# Mutating a minibinder against a helix-turn-helix protein

The target is a helix-turn-helix domain-containing protein from Pseudomonadaceae.

Target sequence: MGFLRNQRIQPRGSPFFANCAFNMHIMAQRFNSKLDATMLGRRLRKARKSKGMTLTSAASAAGVHHSQLSRMERGEMITANNNLQKICKYFDEPYEKYLVPSSSLSLGERVDQLILDSPENEPALRRLVEALEALSIRP

Starting binder: SRPLSPAERRRKEKEVLRAGREVLRSFSRTARRKGLSRAAFMRENPVAADIIRELEAFLKQLERILA

Backbone model:
Amino acid sequence: MGFLRNQRIQPRGSPFFANCAFNMHIMAQRFNSKLDATMLGRRLRKARKSKGMTLTSAASAAGVHHSQLSRMERGEMITANNNLQKICKYFDEPYEKYLVPSSSLSLGERVDQLILDSPENEPALRRLVEALEALSIRP
Amino acid sequence: SRPLSPAERRRKEKEVLRAGREVLRSFSRTARRKGLSRAAFMRENPVAADIIRELEAFLKQLERILA
């Protein structure tokens, strides 16, 4: 994906929602279904057990907290966030087939286009973005 | 700045849940104003349909976390 080379060159500029925490929280690729997340979780558990590893040792080796690995093994994940990617890389488990395919436009870019067509929805969308940014404030 | 405490995180997660529900209500109001069922609105507005589906899935997971 050559998306990094295109970040500074956006269609029609850099729209507000394309650059917001909304993209950071919602734009991570989502699992197709709870069933797909559960199927991947079972594969991760099998991979860990086949190597004879505890949750704590496997999570430590992959650089995530063991509670996160436990949730992933039970299929309690919505998106392929950084922690899932680290675990899947450690166990050499492909995960892309379980995810909704990426579009060439980000969700935020789609939202900006929607607001041009239906501006009455902008206030609620802005409040959602503000709430997501407040949750996502980094150290 | 420091990481959010568990209580602070829970409060902000509740704010996200409330704001997300308001977005869904706003789309519902738009559909009603246009005289459309939810299904018809989503067929005629594919970008809104994507947002509604993604947001509903996200908020459902957030509800489980907060329960």

All structures and binding effects here are computed rather than measured, so they may be mistaken.

## Trial 1: p.Val16Ala and p.Ala19Val

Problem: What do p.Val16Ala and p.Ala19Val do to the predicted strength of the complex?

Solution: They weaken it. In the binder's first helix, Val16 rests against target Ala131, Leu132 and Leu135, and Ala19 against Leu128. The variant has no reliable placement. Shrinking one side chain may leave a gap while enlarging the other causes crowding, but their effects cannot be separated.

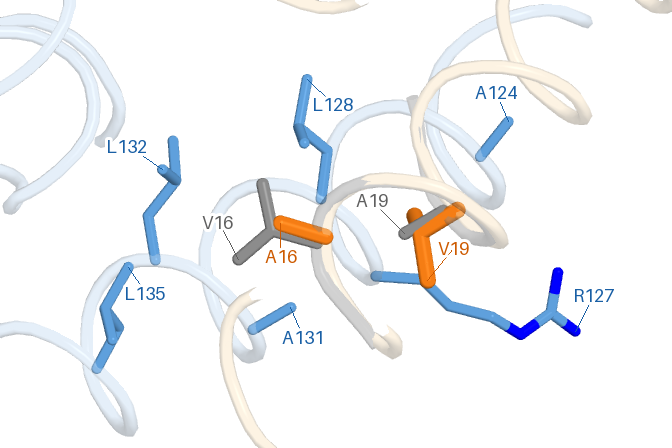
p.Val16Ala and p.Ala19Val on the parent's pose near target Leu128, Ala131, Leu132 and Leu135, with old side chains gray, new ones orange and target residues blue. The close-ups each come from a single predicted structure, whose polar contacts are dashed; a bond that most other predictions lack is treated as absent in the text.

## Trial 2: p.Leu4Tyr and p.Gln61Thr

Problem: Should p.Leu4Tyr with p.Gln61Thr be considered a gain-of-binding variant?

Solution: No, predicted binding is neutral. Leu4, in the binder's opening loop, only grazes target Ala134 and Leu135. Tyr4 hydrogen-bonds to the Ala134 backbone and leans on Arg138, but the binder shifts and its Lys12 loses Ala134 and Leu135, perhaps cancelling the gain. Neither residue at binder position 61 makes a lasting contact.

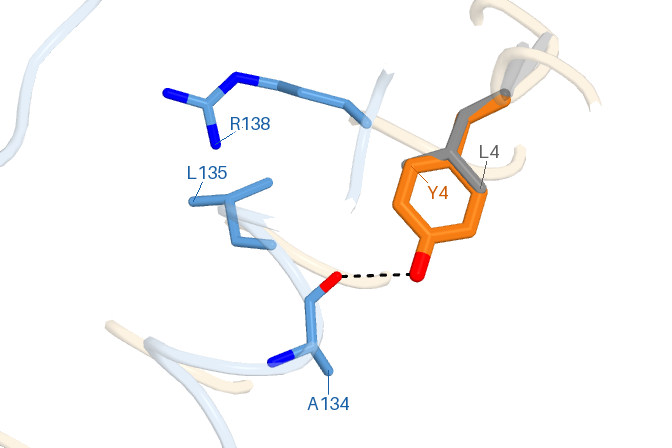
p.Leu4Tyr beside target Ala134, Leu135 and Arg138.

## Trial 3: p.Arg9Tyr and p.Glu13Asp

Problem: After p.Arg9Tyr and p.Glu13Asp, does predicted binding go down?

Solution: Yes, it goes down. Binder Arg9 and Glu13, a turn apart in helix 1, both lie against target Leu135. A rigid ring and a shorter acid may cover that leucine less well, though the variant's position is too uncertain to tell.

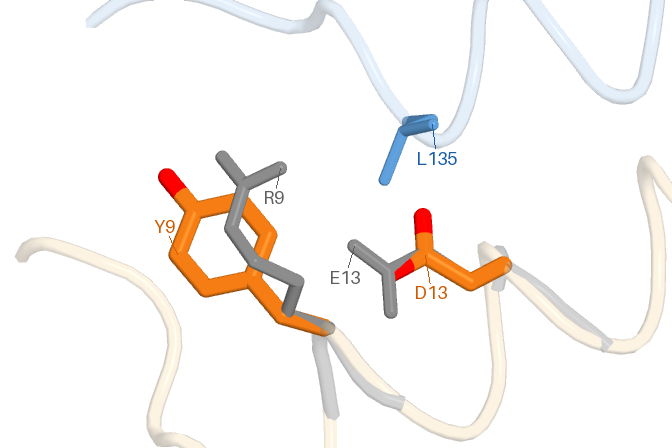
p.Arg9Tyr and p.Glu13Asp on the parent's pose beside target Leu135.

## Trial 4: p.Glu13Gln

Problem: How does p.Glu13Gln alone affect the modelled strength of the complex?

Solution: It weakens it, leaving no dependable binding arrangement. Glutamine is about the size of glutamate, so the binder's contact with target Leu135 does not explain this. The negative charge may matter, possibly by stabilizing a helix rich in arginine and lysine.

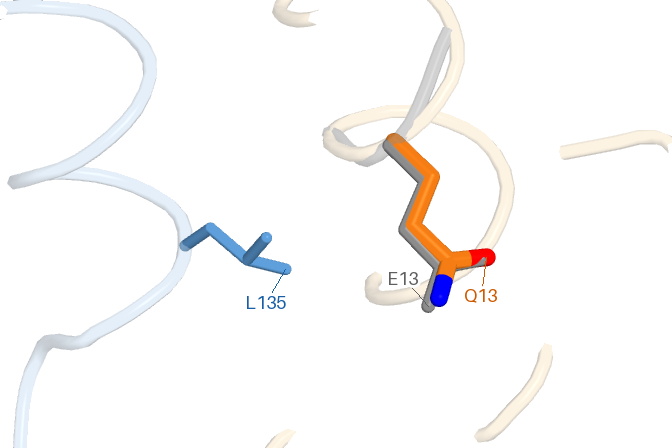
p.Glu13Gln on the parent's pose beside target Leu135.

## Trial 5: p.Glu15Gln and p.Arg33Phe

Problem: Do p.Glu15Gln and p.Arg33Phe make a gain-of-binding variant?

Solution: No, it is predicted to lose binding. In helix 1, binder Glu15 just brushes target Ala131, while Arg33 forms a salt bridge with target Glu120. Phenylalanine cannot pair with an acid, but the variant cannot be placed with confidence, and either mutation could be responsible.

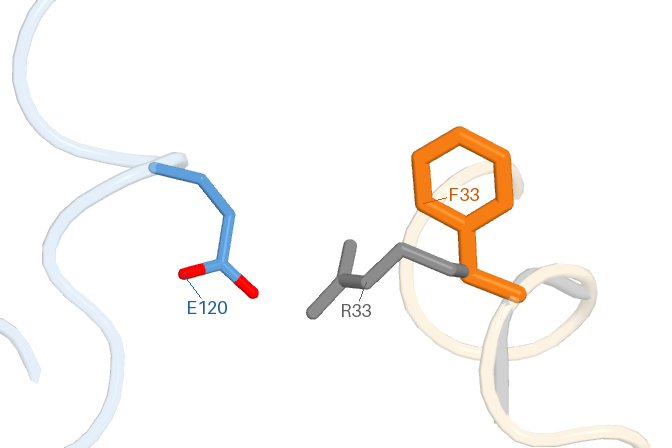
p.Arg33Phe on the parent's pose beside target Glu120.

## Trial 6: p.Phe27Leu

Problem: Does p.Phe27Leu lower predicted binding?

Solution: No, it rises sharply instead. Binder Phe27, in helix 1, sits against target Leu114 and Asn121. Leucine keeps both and adds a backbone hydrogen bond to Asn121. The binder also shifts, bringing its Ile51 onto Leu114. With these neighbors, the smaller side chain seems to allow a better fit. This variant becomes the parent sequence.

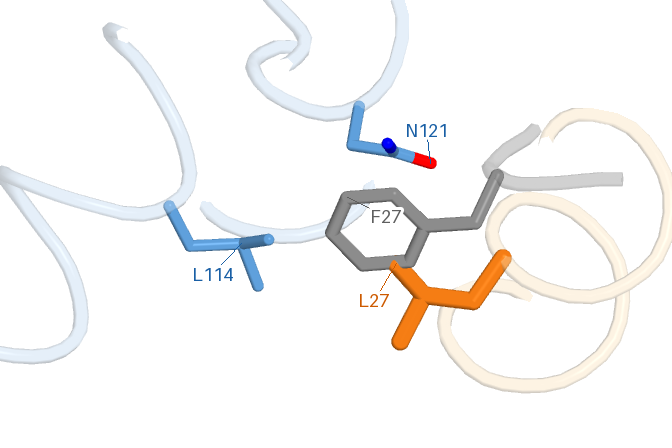
p.Phe27Leu beside target Leu114 and Asn121.

## Trial 7: p.Ser28Ala and p.Val47Ile

Problem: What do p.Ser28Ala and p.Val47Ile do to the computed strength of the complex?

Solution: They strengthen it. Val47, in the binder's third helix, touches target Arg110 and Leu114; the longer isoleucine keeps Arg110 and trades Leu114 for Ser102 and Gln113. Binder position 28 has no stable contact either way, although alanine generally favors a helix. Either could help, and both join the parent sequence.

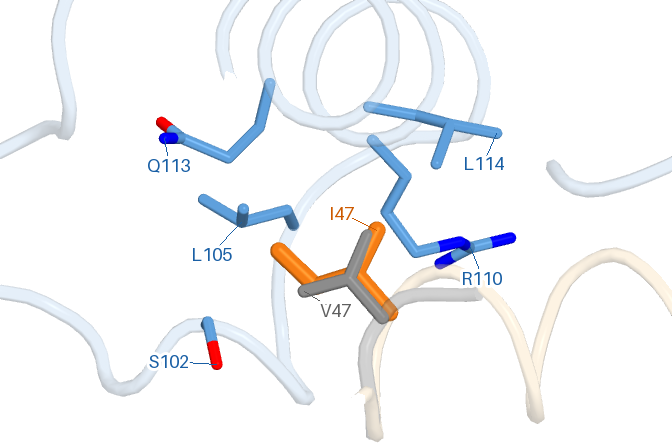
p.Val47Ile near target Ser102, Arg110, Gln113 and Leu114.

## Trial 8: p.Val23Leu and p.Gln61Lys

Problem: Is p.Val23Leu with p.Gln61Lys a gain-of-binding variant?

Solution: No, predicted binding falls steeply. Binder Val23, in helix 1, nestles among target Ala124, Leu125 and Leu128. Leucine loses Leu128, and binder Ile51 loses target Arg110. Binder position 61 still has no steady partner, so a poor fit of the longer Leu23 is the likelier, though unproven, cause.

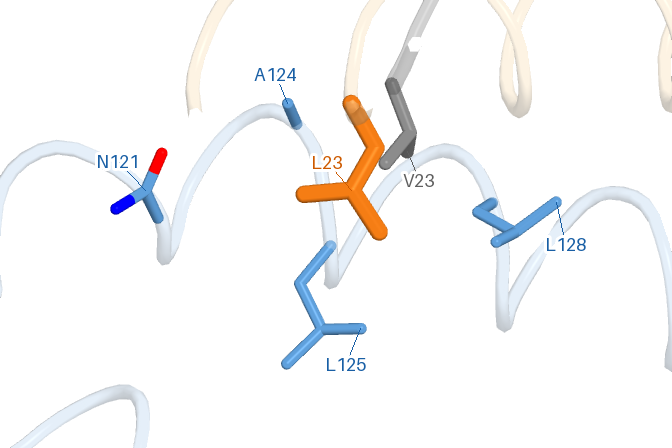
p.Val23Leu among target Ala124, Leu125 and Leu128.

## Trial 9: p.Thr30Arg and p.Ile47Asn

Problem: With p.Thr30Arg and p.Ile47Asn, does modelled binding decline?

Solution: Yes, greatly. Binder Thr30 hydrogen-bonds to target Glu120 and Asn121, and Ile47 contacts target Ser102, Arg110 and Gln113. No trustworthy complex emerges for the variant. Arginine may be too long for threonine's close bonds, and asparagine offers less nonpolar surface than isoleucine.

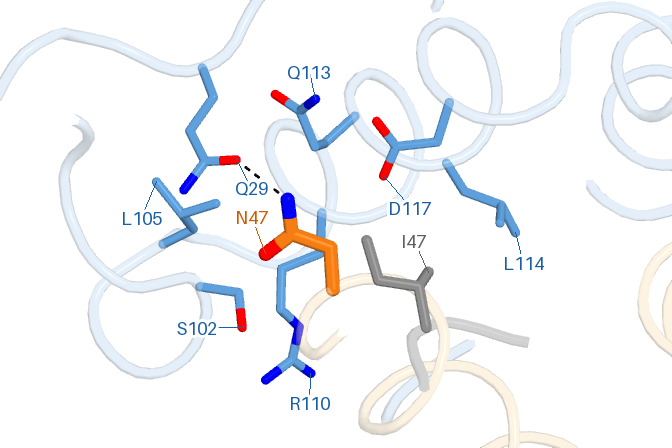
p.Ile47Asn near target Ser102, Arg110 and Gln113.

## Trial 10: p.Arg9Tyr and p.Asp50Thr

Problem: How do p.Arg9Tyr and p.Asp50Thr change the expected strength of the complex?

Solution: They weaken it. Binder Tyr9 still meets target Leu135, as arginine does. In helix 3, Thr50 stays against target Arg110 but lacks the salt bridge that Asp50 makes there. That loss is a plausible cause, although Tyr9 also appears in the weakened variant of trial 3.

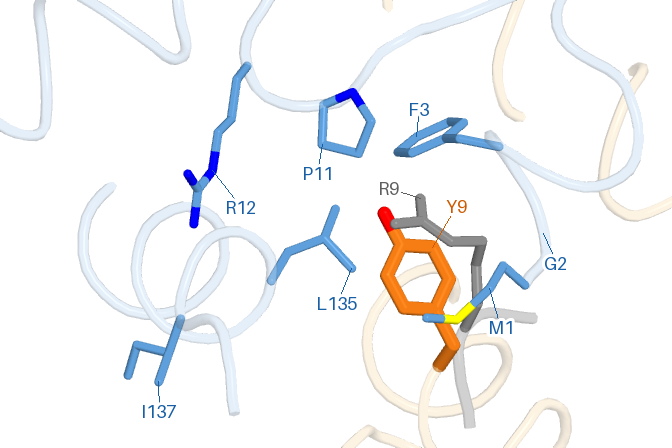
p.Arg9Tyr near target Leu135 and Ile137.

## Trial 11: p.Leu55Lys and p.Phe58Gln

Problem: Should p.Leu55Lys with p.Phe58Gln count as a gain of binding?

Solution: No, it brings a large predicted loss. From helix 3, binder Leu55 covers target Leu128 and Phe58 covers Leu132. The variant finds no convincing position, probably because burying a charge and an amide against leucines costs hydration and returns no hydrogen bonds.

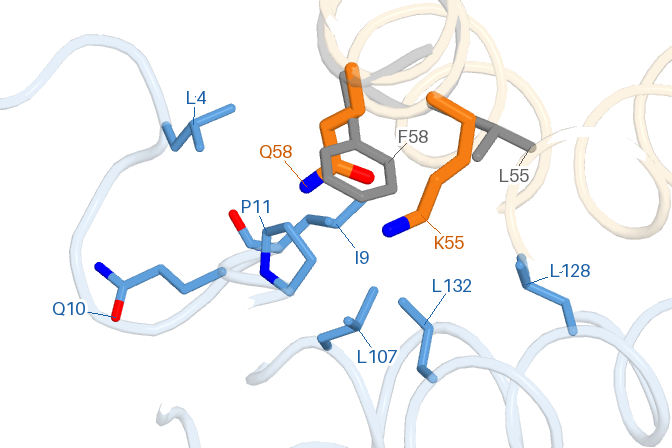
p.Leu55Lys and p.Phe58Gln on the parent's pose near target Leu128 and Leu132.

## Trial 12: p.Ala19Met and p.Leu55Phe

Problem: After p.Ala19Met and p.Leu55Phe, is predicted binding lower?

Solution: Yes, much lower. Binder Ala19 and Leu55 approach target Leu128 from different helices. Both replacements are hydrophobic but larger, and the variant's placement is unreliable. Together they may overfill the space around Leu128.

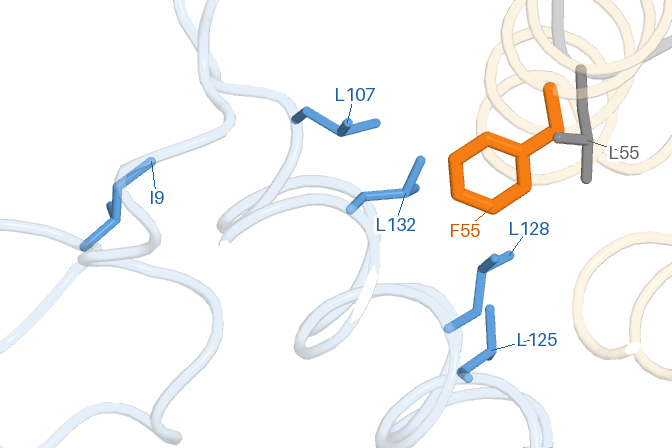
p.Leu55Phe near target Leu125, Leu128 and Leu132.

## Trial 13: p.Val23Thr and p.Arg33Asn

Problem: What do p.Val23Thr and p.Arg33Asn do to the predicted strength of the complex?

Solution: Nothing notable. Binder Thr23, shaped much like valine, keeps target Leu125 and Leu128 and now hydrogen-bonds to the Ala124 backbone. Binder Asn33 gives up the salt bridge to target Glu120. Either that bridge matters little or the new bond offsets its loss.

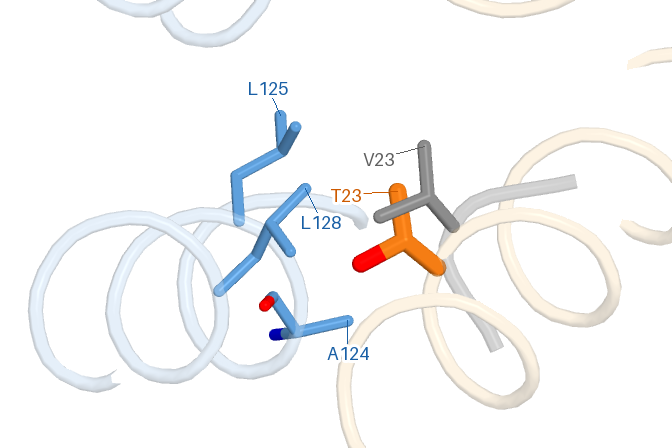
p.Val23Thr among target Ala124, Leu125 and Leu128.

## Trial 14: p.Leu27Phe

Problem: Is p.Leu27Phe, which restores the starting residue, a gain-of-binding variant?

Solution: No, it is predicted to lose a great deal of binding. Binder Phe27 touches target Leu114 and Asn121 but lacks the backbone hydrogen bond seen with leucine. The binder moves, and its Ile51 slips off target Arg110. As in trial 6, leucine appears the better partner for Ile51.

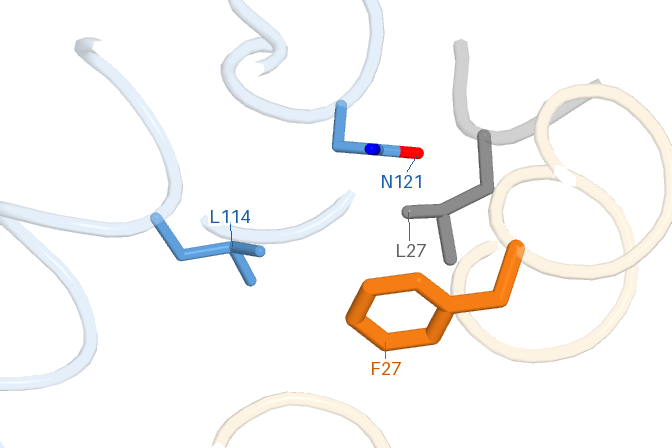
p.Leu27Phe beside target Leu114 and Asn121.

## Trial 15: p.Arg9Lys and p.Glu54Asp

Problem: Do p.Arg9Lys and p.Glu54Asp reduce computed binding?

Solution: No, it stays level. Binder Lys9 only skims target Leu135, where arginine lies against it. Glu54, in helix 3, has no persistent contact in this parent, whereas Asp54 touches target Met27 and forms a salt bridge with target Arg30. The binder shifts, and its Phe58 picks up target Ile26. Gains and losses may balance.

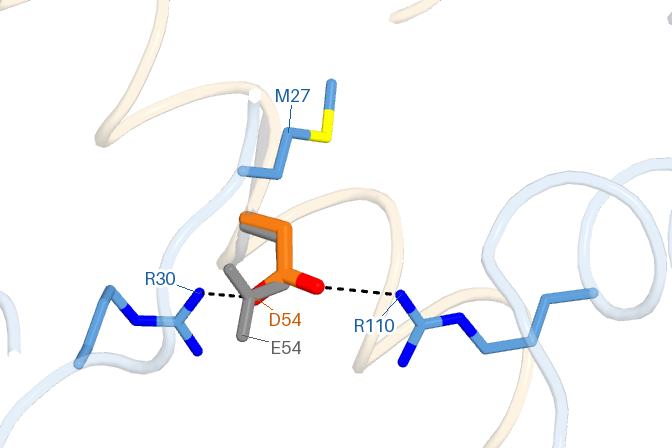
p.Glu54Asp near target Met27, Arg30 and Arg110.

## Trial 16: p.Ser26Glu and p.Phe58Val

Problem: How do p.Ser26Glu and p.Phe58Val affect the modelled strength of the complex?

Solution: They weaken it severely. Binder Ser26 hydrogen-bonds to target Asn121, and Phe58 rests on target Leu132. Glutamate is longer and brings a charge near target Glu120, while valine may not reach Leu132. With the variant's arrangement unresolved, both explanations remain tentative.

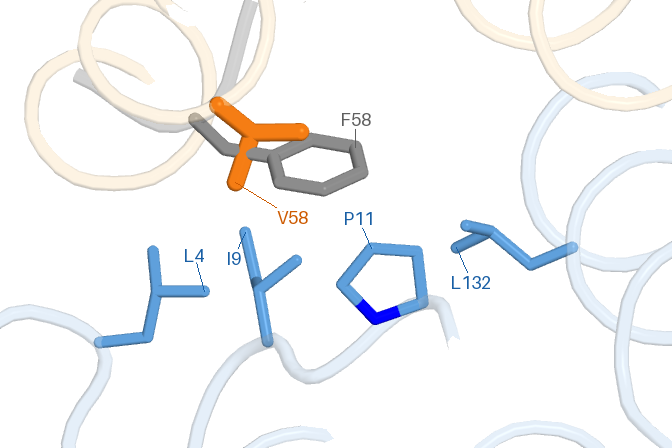
p.Phe58Val on the parent's pose near target Leu4, Ile9, Pro11 and Leu132.

## Trial 17: p.Arg9Lys and p.Ala48Arg

Problem: Should p.Arg9Lys with p.Ala48Arg be considered a gain-of-binding variant?

Solution: No, predicted binding is neutral. In helix 3, binder Ala48 hardly reaches target Leu114, while Arg48 lies along it and forms a salt bridge with target Asp117. The binder shifts, and its Lys9 again has only a slight touch on target Leu135. The new bridge may gain little if it is exposed to water.

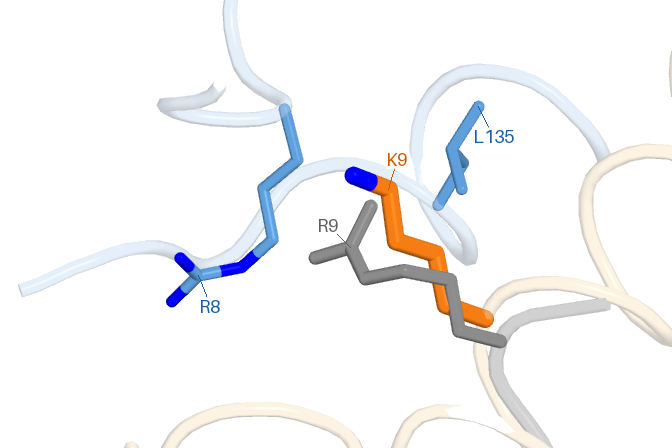
p.Arg9Lys near target Arg8 and Leu135.

## Trial 18: p.Leu27Phe and p.Ile51Phe

Problem: After p.Leu27Phe and p.Ile51Phe, does predicted binding go down?

Solution: No, it goes up instead. Binder Phe27 keeps target Leu114 and Asn121, without the backbone hydrogen bond. In helix 3, Ile51 contacts target Arg110, Val111 and Leu114; Phe51 leaves Arg110 and extends to Leu107 and Leu125. The binder shifts, and its Ile47 also loses Arg110.

Since p.Leu27Phe alone does badly in trial 14, Phe51 makes the difference here, probably by filling this hydrophobic patch more completely. Both mutations are carried forward.

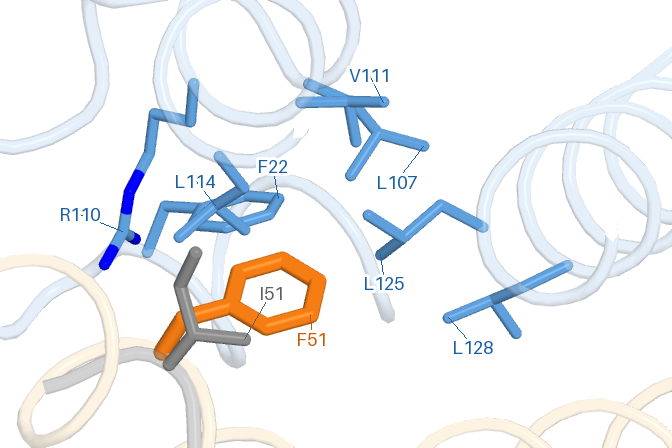
p.Ile51Phe among target Leu107, Val111, Leu114 and Leu125.

## The resulting design

The trial 18 variant is the best overall and is predicted to bind far better than the start, with a confidently modelled interface. It carries p.Ser28Ala, p.Val47Ile and p.Ile51Phe, with position 27 back at phenylalanine.

Final binder: SRPLSPAERRRKEKEVLRAGREVLRSFARTARRKGLSRAAFMRENPIAADFIRELEAFLKQLERILA

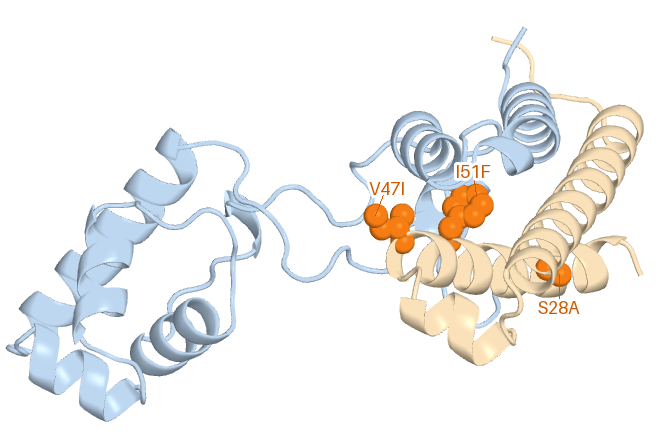
The final complex, with the target pale blue, the binder pale orange and side chains that differ from the start as orange spheres.

## What this target wants from a binder

The predictions favor well-fitted hydrophobic side chains on binder helices 1 and 3. Binder Val16, Ala19, Val23 and Leu55 cover the target stretch from Ala124 to Leu135. Position 23 seems to need a compact, branched residue, valine or threonine. Binder Phe58 is best kept large and nonpolar, and finally rests on target Phe17.

Binder positions 27 and 51, around target Leu114, should be chosen together. Leucine is favored at 27 beside Ile51, but phenylalanine at both does best. Leu27 with Phe51 is untested.

Around this core, the predictions favor keeping the binder's small polar Ser26 and Thr30 by target Asn121 and Glu120, along with Glu13, Asp50 and a nonpolar residue at 47. Variants adding salt bridges from binder positions 48 or 54 bring no net gain.

They disfavor extra bulk around target Leu128, polar residues at binder positions 55 and 58, and removing the charge of binder Glu13. Only the last is tested alone; the other warnings rest on paired mutations.